# Shaping a minibinder against a bacterial pilus assembly protein

The target, a bacterial pilus assembly protein: MNIADANVILRYLLQDAAQFIEPAKDKIENHYIFIPNEVIAEVVYVLEKVYKVERVSIFDALKNLLTYSNITTHDKNMLIEALKVYSEIKIDFVDSLLFAYSKIGSHTVFTFDKKLNQMLDQLRNAK

The starting binder, 63 residues in four helices: SLEEEFKKMNREEQIKSFKGVLEKFNKEGVEKYPEYVAFYFFMQSYFRRKGISFDELYEKAKQ

The predicted pose of the binder on its target:
């Protein structure tokens, strides 16, 4: 199994702009790779907090990356939902991921976070 | 803001802006222009939502 770290993903996302032959492009495009949730979370953090990328742009970039047939994750649909929620609601990314586990999967989330509990309650009432 | 001015541009002007950022990154490196990283991701997001082919956009930006 080939695993990509956050720096490889970040360089890949920025390499399309640079149009150089770059090792990150080879690793992402020419190998079957697995991206752990924690690596996605680090990419989100760096794009938003270091580069000041808007959350909707982060969502669009990572959703596009997750369409690659050579890339695997824990659950692409769950990650895409978490990224979408993160772009729409003022919560941190880990909370958006926990919400996605409940919405997409049949998972129960134990939390003391008031905002997340409100979201989870609304989800249960809409079902 | 760069994003608000971009939205007001016609398509030809938008492609020219995208090319301009690509030229800065290609000639001097992304690390020299961290402030344009957010604009780059914004433009990509904007074009994706408009359904514009990135292969076609990228080829036009190279010209």
């Amino acid at each position: 199994m080939n695993i990509a770290d956050a720096n490889v993903i970040l360089r890949y996302l920025l390499q399309d702009a640079a149009q150089f032959i770059e090792p990150a492009k080879d690793k992402i495009e020419n190998h079957y790779i697995f991206i752990p949730n924690e690596v996605i979370a680090e990419v989100v953090y760096v794009l938003e907090k270091v580069y000041k990328v808007e959350r909707v742009s982060i969502f669009d970039a990572l959703k596009n990356l997750l369409t690659y047939s050579n890339i695997t994750t824990h659950d692409k649909n769950m990650l895409i939902e978490a990224l979408k929620v993160y772009s729409e609601i003022k919560i941190d990314f880990v909370d958006s991921l926990l919400f996605a586990y409940s919405k997409i999967g049949s998972h129960t989330v134990f939390t003391f976070d008031k905002k997340l509990n409100q979201m989870l309650d609304q989800l249960r009432n809409a079902k | 803001s760069l994003e608000e001015e971009f939205k007001k541009m016609n398509r030809e002007e938008q492609i020219k802006s995208f090319k301009g950022v690509l030229e800065k990154f290609n000639k001097e490196g992304v690390e020299k222009y961290p402030e344009y990283v957010a604009f780059y991701f914004f433009m990509q997001s904007y074009f994706r939502r408009k359904g514009i082919s990135f292969d076609e956009l990228y080829e036009k930006a190279k010209q």

The site combines a hydrophobic patch (target L13, L14, L47, Y51, V53 and A61), a loop around target A17, and a polar edge bearing target E54, S57, D60 and N64. Binder helix 3 lies across the patch and reaches the edge, while helices 2 and 4 meet the loop region.

All structures and outcomes here are computed, and none has been checked by experiment. Each variant mutates the parent sequence, meaning the best binder so far.

## The hydrophobic patch and its polar edge

Q: Say we engineer L22F/F42H into the binder. Gain, loss, or no real change in binding?

A: No real change is predicted. Binder L22 rests against target A17, whereas F22 only grazes target Q15. Binder H42 adds a hydrogen bond to target E54, which F42 hardly reaches. Nearby, binder E31 comes close to the like charge of target D16. These small gains and costs may cancel, and neither mutation is kept.

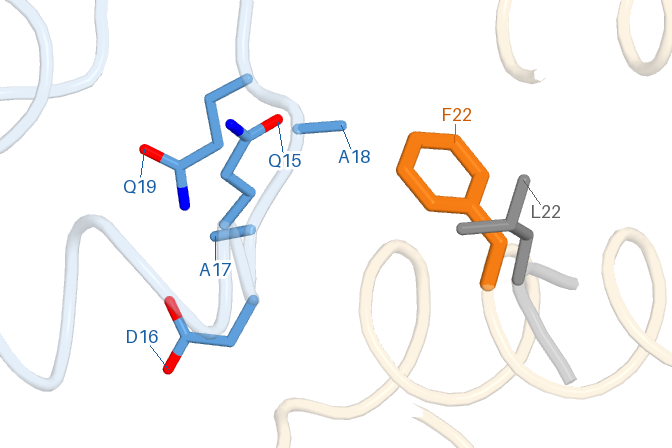
L22F beside target Q15 to Q19, with the old side chain gray, the new one orange and target residues blue. Only one of the repeated predictions is pictured each time, with dashes for its possible hydrogen bonds; only those that persist from model to model count as bonds in the text.

Q: Before I order F25W/V30E/F41R/R48Y, does it hurt binding?

A: Yes, predicted binding suffers badly, and the binder cannot be placed reliably. In the parent sequence, F41 nestles among target L13, L14, L47, V53 and A61, and binder V30 also covers target L14. Burying charges on this oily surface is probably costly, though the mutations also alter the binder's partners for target A17 and N64.

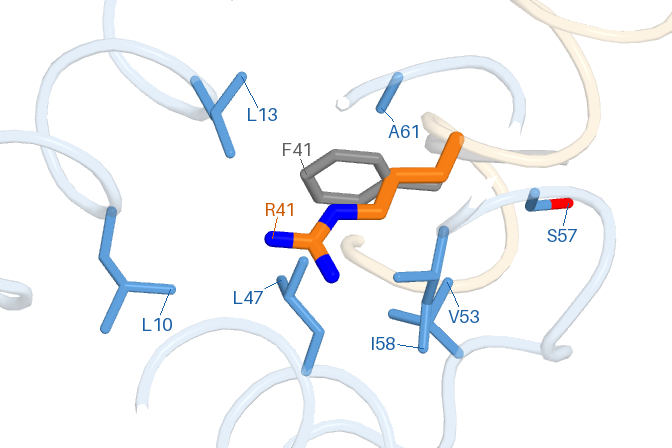
F41R laid onto the earlier pose, among target L13, L47, V53 and A61.

Q: How would you characterise the binding outcome of A38E/R48H/R49H/K62T?

A: Severely impaired binding is predicted, with no trustworthy arrangement of the complex. Binder A38 sits just off target Y51, K52 and V53, where glutamate may not fit. Histidine, shorter than arginine and mostly neutral, is also unlikely to preserve the salt bridge from binder R49 to target D60. No single mutation can be blamed.

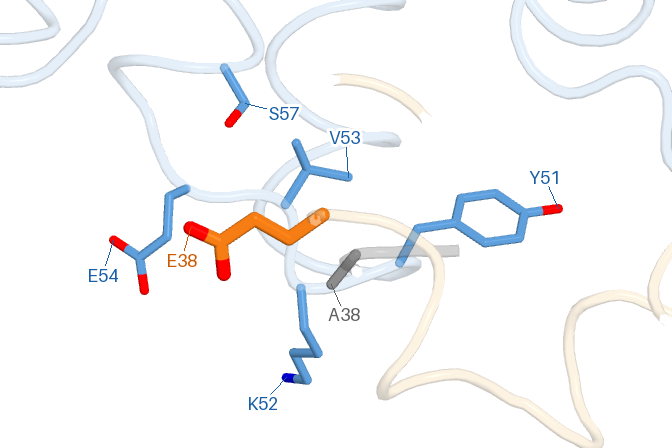
A38E next to target Y51, K52, V53 and E54.

Q: Would you expect A38S/R49P/Y58E to destabilise the complex?

A: Yes, it is predicted to be greatly destabilised. Binder P49 gives up the salt bridge to target D60 and may distort helix 3, since proline lacks a backbone NH. The binder shifts and loses packing against target A17 and A18. Binder R48 takes over the bridge and binder E58 hydrogen-bonds to target Q15, apparently without compensating. Binder S38 remains a marginal contact.

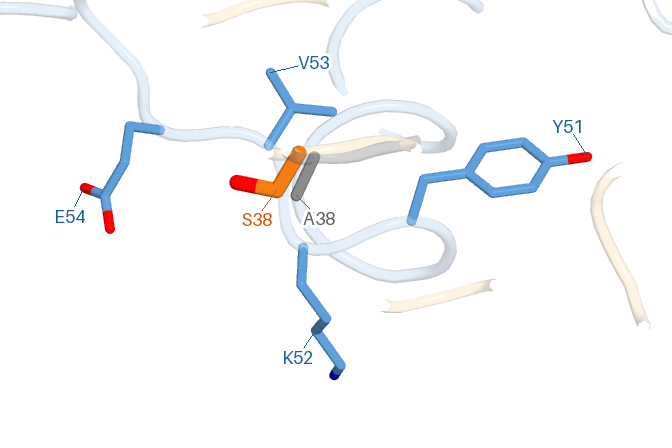
A38S alongside target Y51 to E54.

## The loop around target A17 and the adjoining patch

Q: If F25D/Y40L/Y58Q were built, would it beat the parent sequence?

A: Probably not; it is predicted to fall short. Binder F25 and Y40 both lean on target A17, and Y40 hydrogen-bonds to its backbone. Their replacements only skim the target. Binder Q58 picks up target A17 and the backbone of target D16, but this seems a poor exchange for the aromatic rings.

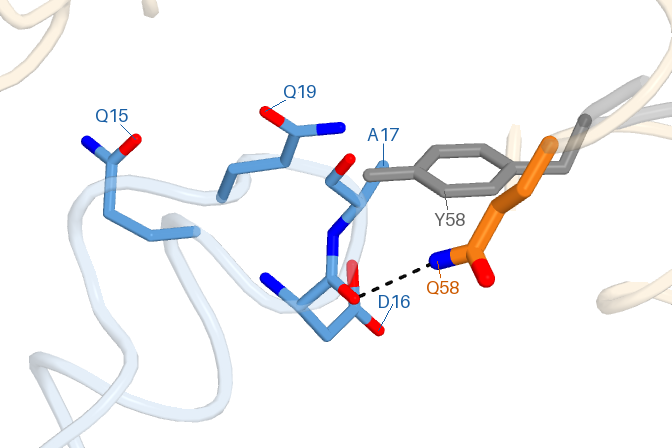
Y58Q near target Q15, D16, A17 and Q19.

Q: Suppose we introduce L22S/A38F/Y40D. Gain, loss, or no real change?

A: A large predicted loss, with no dependable binding position. Binder L22 and Y40 both cover target A17, a job that small polar residues would do poorly. Phenylalanine at binder position 38 may also crowd target Y51 to V53.

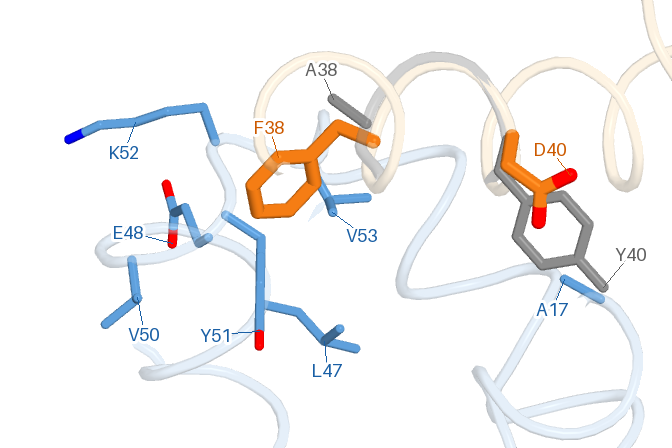
A38F/Y40D superimposed on the earlier pose, with target A17, L47, Y51, K52 and V53.

Q: Before N26F/V37E/R48S/K62H goes on the order sheet, does it hurt binding?

A: Yes, binding is expected to suffer greatly, and no convincing complex emerges. Binder V37 lies against target L14 and Y51, so glutamate there would probably shed water without finding a countercharge. The other mutations alter residues touching target A18, N64 and Q19, leaving the cause unresolved.

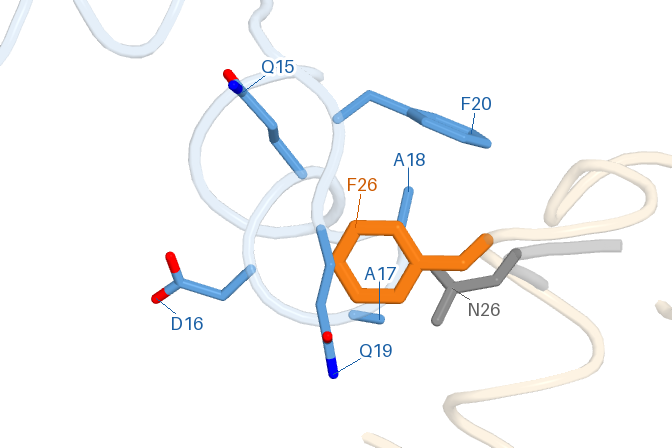
N26F placed on the earlier pose, beside target Q15 to F20.

Q: What is the binding outcome of V37I/K62T?

A: Essentially unchanged binding is predicted. Binder I37 retains valine's contacts with target L14 and Y51, as suits a similar branched hydrophobic residue. Binder T62 lets go of target Q19, suggesting that lysine's contact there matters little. The parent sequence stays as it is.

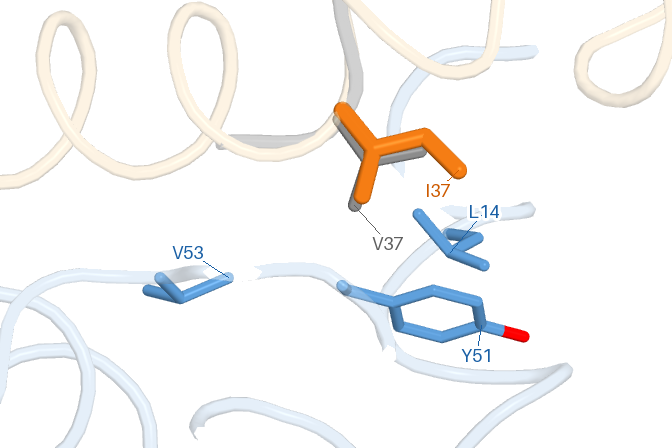
V37I against target L14, Y51 and V53.

Q: Would you expect L22Y/N26Q/D55N/Y58R to destabilise the complex?

A: No, it is predicted to be stabilised. The binder shifts, with Y22 settling against target Q15 instead of A17. Binder Q26 reaches target I21, and the backbones of binder F25 and Q26 hydrogen-bond to those of target A17 and A18. Binder R58 trades packing on target Q19 for a salt bridge to target E29, despite the nearby positive charge of target K25. Binder N55 makes no lasting contact.

Closer pairing with the loop's exposed backbone plausibly explains the gain, though no mutation is isolated. All four enter the parent sequence.

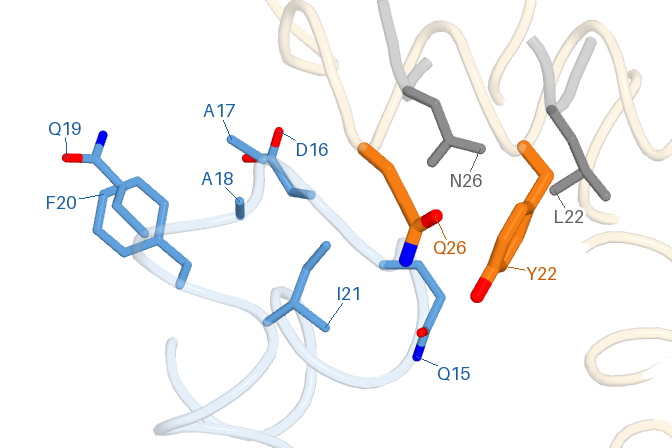
L22Y/N26Q along target Q15 to I21.

Q: Assuming F25S/Y40L/F41T/R48V were built, would it outdo the parent sequence?

A: Probably not; predicted binding falls far short, and the binder's placement is uncertain. Three binder rings disappear together: F25 beside target A17, Y40 on target L14, and F41 in the hydrophobic patch. Threonine is probably too small and polar to replace that last ring. Valine may also fail to reach target N64.

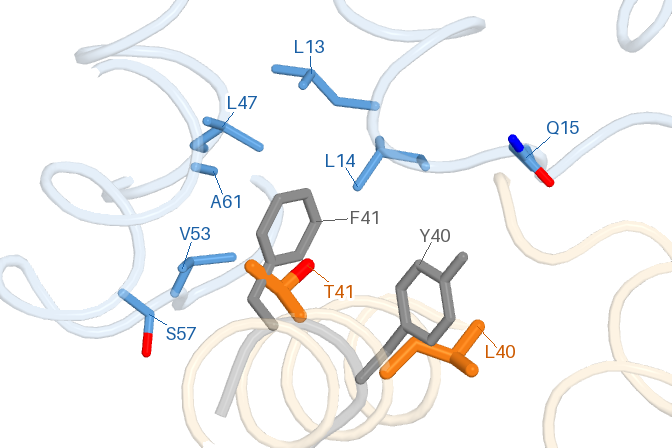
Y40L/F41T with target L13, L14, L47, V53 and A61.

## The flanks around target K52 and N64

Q: Say we put E3K/A38P into the binder. Gain, loss, or no real change?

A: A predicted loss. Binder K3 forms a salt bridge with target E54, where E3 has no stable contact, and binder P38 presses on target K52, which alanine only brushes. Both look favorable, so the contacts do not explain the result. The variant is set aside.

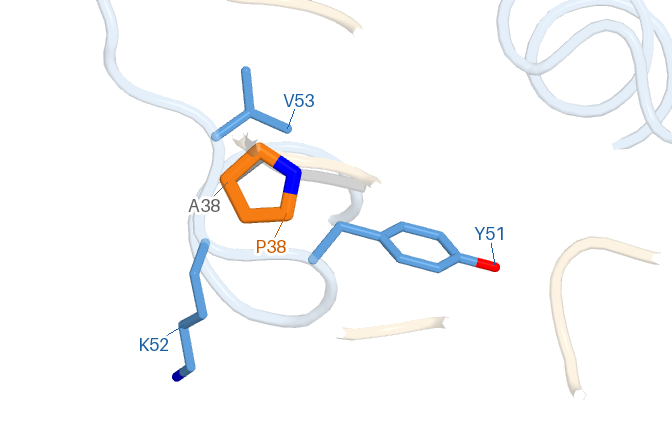
A38P beside target Y51, K52 and V53.

Q: Before I order R48S/F54P, tell me: does it hurt binding?

A: No, it is predicted to help. Binder S48 releases target N64, and binder P54 packs there instead, making firmer contact than F54 does. Binder Y40 gains a hydrogen bond to the backbone of target L14, and binder R49 adds packing against target D60. Removing two bulky side chains may let the helices seat better. Both mutations are carried forward.

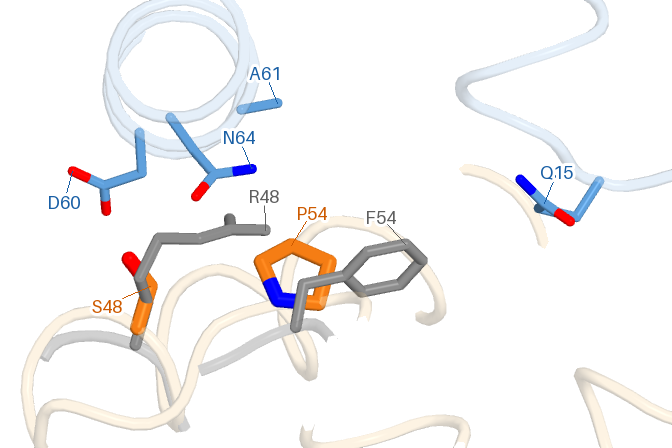
R48S/F54P near target Q15, D60, A61 and N64.

## Binder helices 2 and 3 across the site

Q: How would you characterise the outcome of F25V/V37W?

A: Predicted binding is heavily impaired. Binder W37 spreads from target Y51 onto L14 and D16, but binder V30 loses its packing on those last two residues. Binder V25 still touches target D16, yet the backbone hydrogen bonds to target A17 and A18 disappear. Tryptophan may wedge the loop away, or valine may support it less well than phenylalanine.

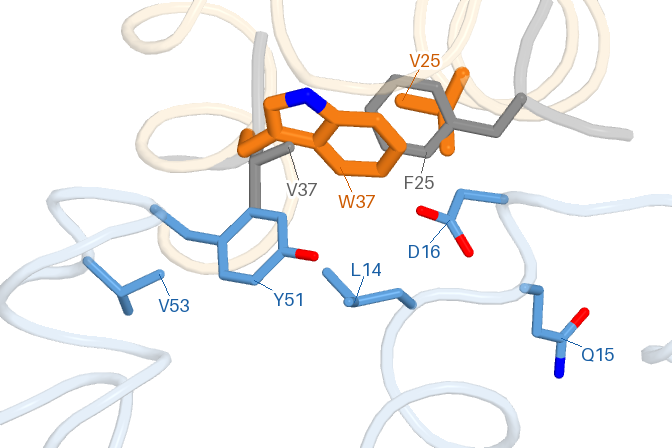
F25V/V37W with target L14, D16 and Y51.

Q: Would F25R/F41Q/R49F be likely to destabilise the complex?

A: Yes, severe destabilisation is predicted, and no reliable pose is found. Polar side chains replace binder F25 at the loop and F41 in the hydrophobic patch, while binder F49 cannot form a salt bridge with target D60. Each looks chemically mismatched, but their effects cannot be separated.

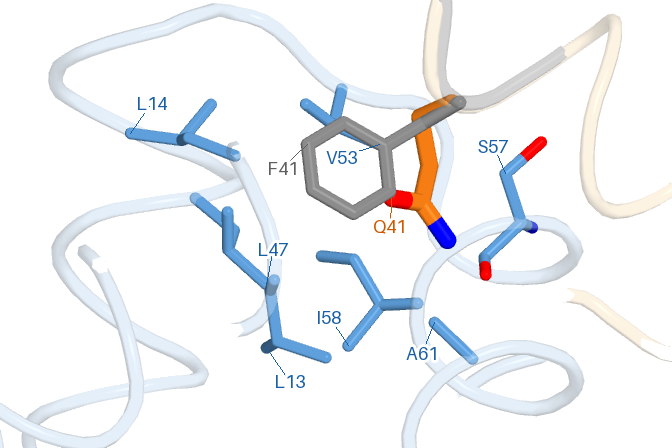
F41Q overlaid on the earlier pose, among target L13, L14, L47, V53 and A61.

Q: If E3K/P34E/A38P were built, would it beat the parent sequence?

A: Most likely yes, according to the prediction. Binder K3 again pairs with target E54, and binder P38 again meets target K52. Binder E34 now rests on target Y51, where P34 has no steady contact, and binder V30 regains a backbone hydrogen bond to target D16.

Since E3K/A38P alone fares worse, P34E may make the difference, through its contact or by avoiding two closely spaced prolines in helix 3. However, the parent sequence now also contains R48S/F54P, so the comparison is imperfect. All three mutations are kept.

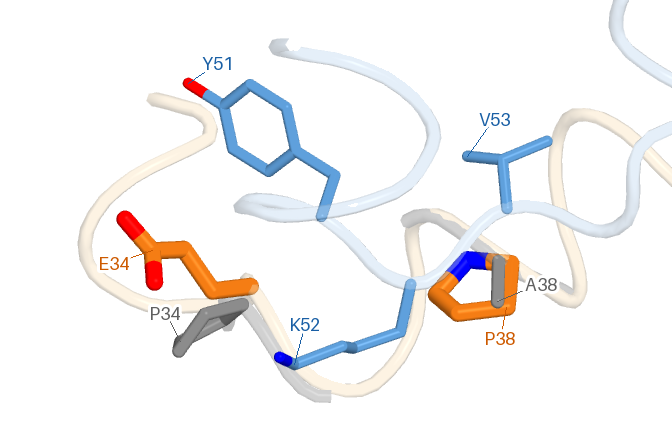
P34E/A38P against target Y51, K52 and V53.

Q: Say we engineer in I15L/R49K. Gain, loss, or no real change?

A: A loss is predicted. Binder K49 keeps the salt bridge to target D60 but lacks arginine's packing against it, suggesting that charge alone is not enough. Binder position 15 has no steady target contact in either form, although I15L could affect the fold. Neither mutation is adopted.

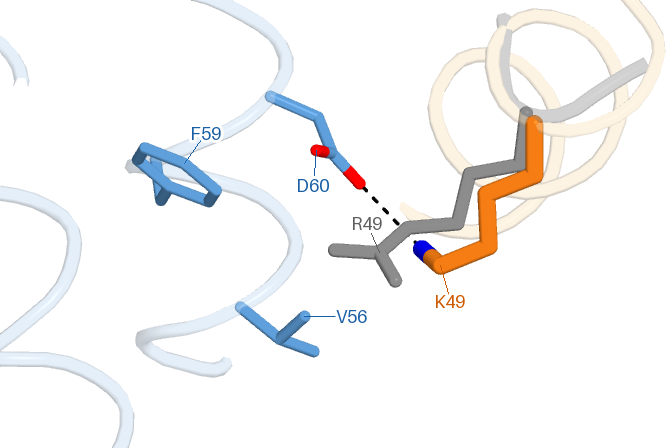
R49K beside target V56, F59 and D60.

## The whole interface

The best design carries E3K/L22Y/N26Q/P34E/A38P/R48S/F54P/D55N/Y58R: SLKEEFKKMNREEQIKSFKGVYEKFQKEGVEKYEEYVPFYFFMQSYFSRKGISPNELREKAKQ

It is predicted to bind far better than the start, with a confidently modelled interface. In this final model, binder N55 hydrogen-bonds to target Y68, and binder R58 lies against target Q15, so its earlier salt bridge to target E29 should not be relied on.

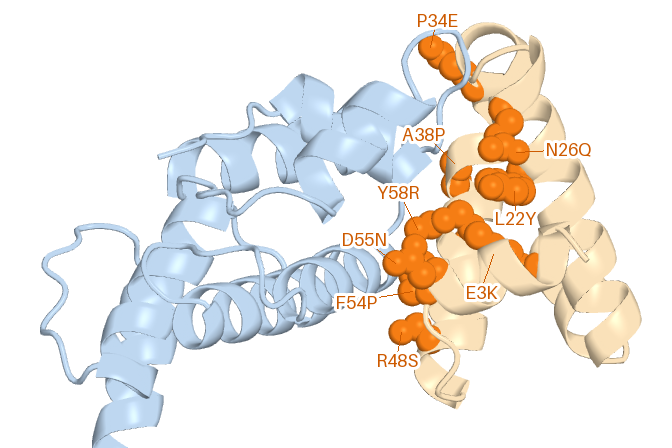
The final complex, with the target pale blue, the binder pale orange and side chains that differ from the start as orange spheres.

The predictions favor a hydrophobic center: binder F41 in the target's patch, compact nonpolar residues at binder positions 30 and 37 near target L14 and Y51, and aromatic binder F25 and Y40 beside the loop. Along that loop, they favor backbone hydrogen bonding, seen with binder Y22 and Q26 in place.

At the polar edge, they favor binder R49 and S45 engaging target D60, although S45 is never varied. Binder S48 with P54, and K3 with E34 and P38, are supported as combinations.

They disfavor variants that put charged or polar residues in the center, strip the rings from binder positions 25 and 40, add large side chains at 37 or 38, or replace R49. Because every variant changes several residues, these preferences for individual positions remain inferences.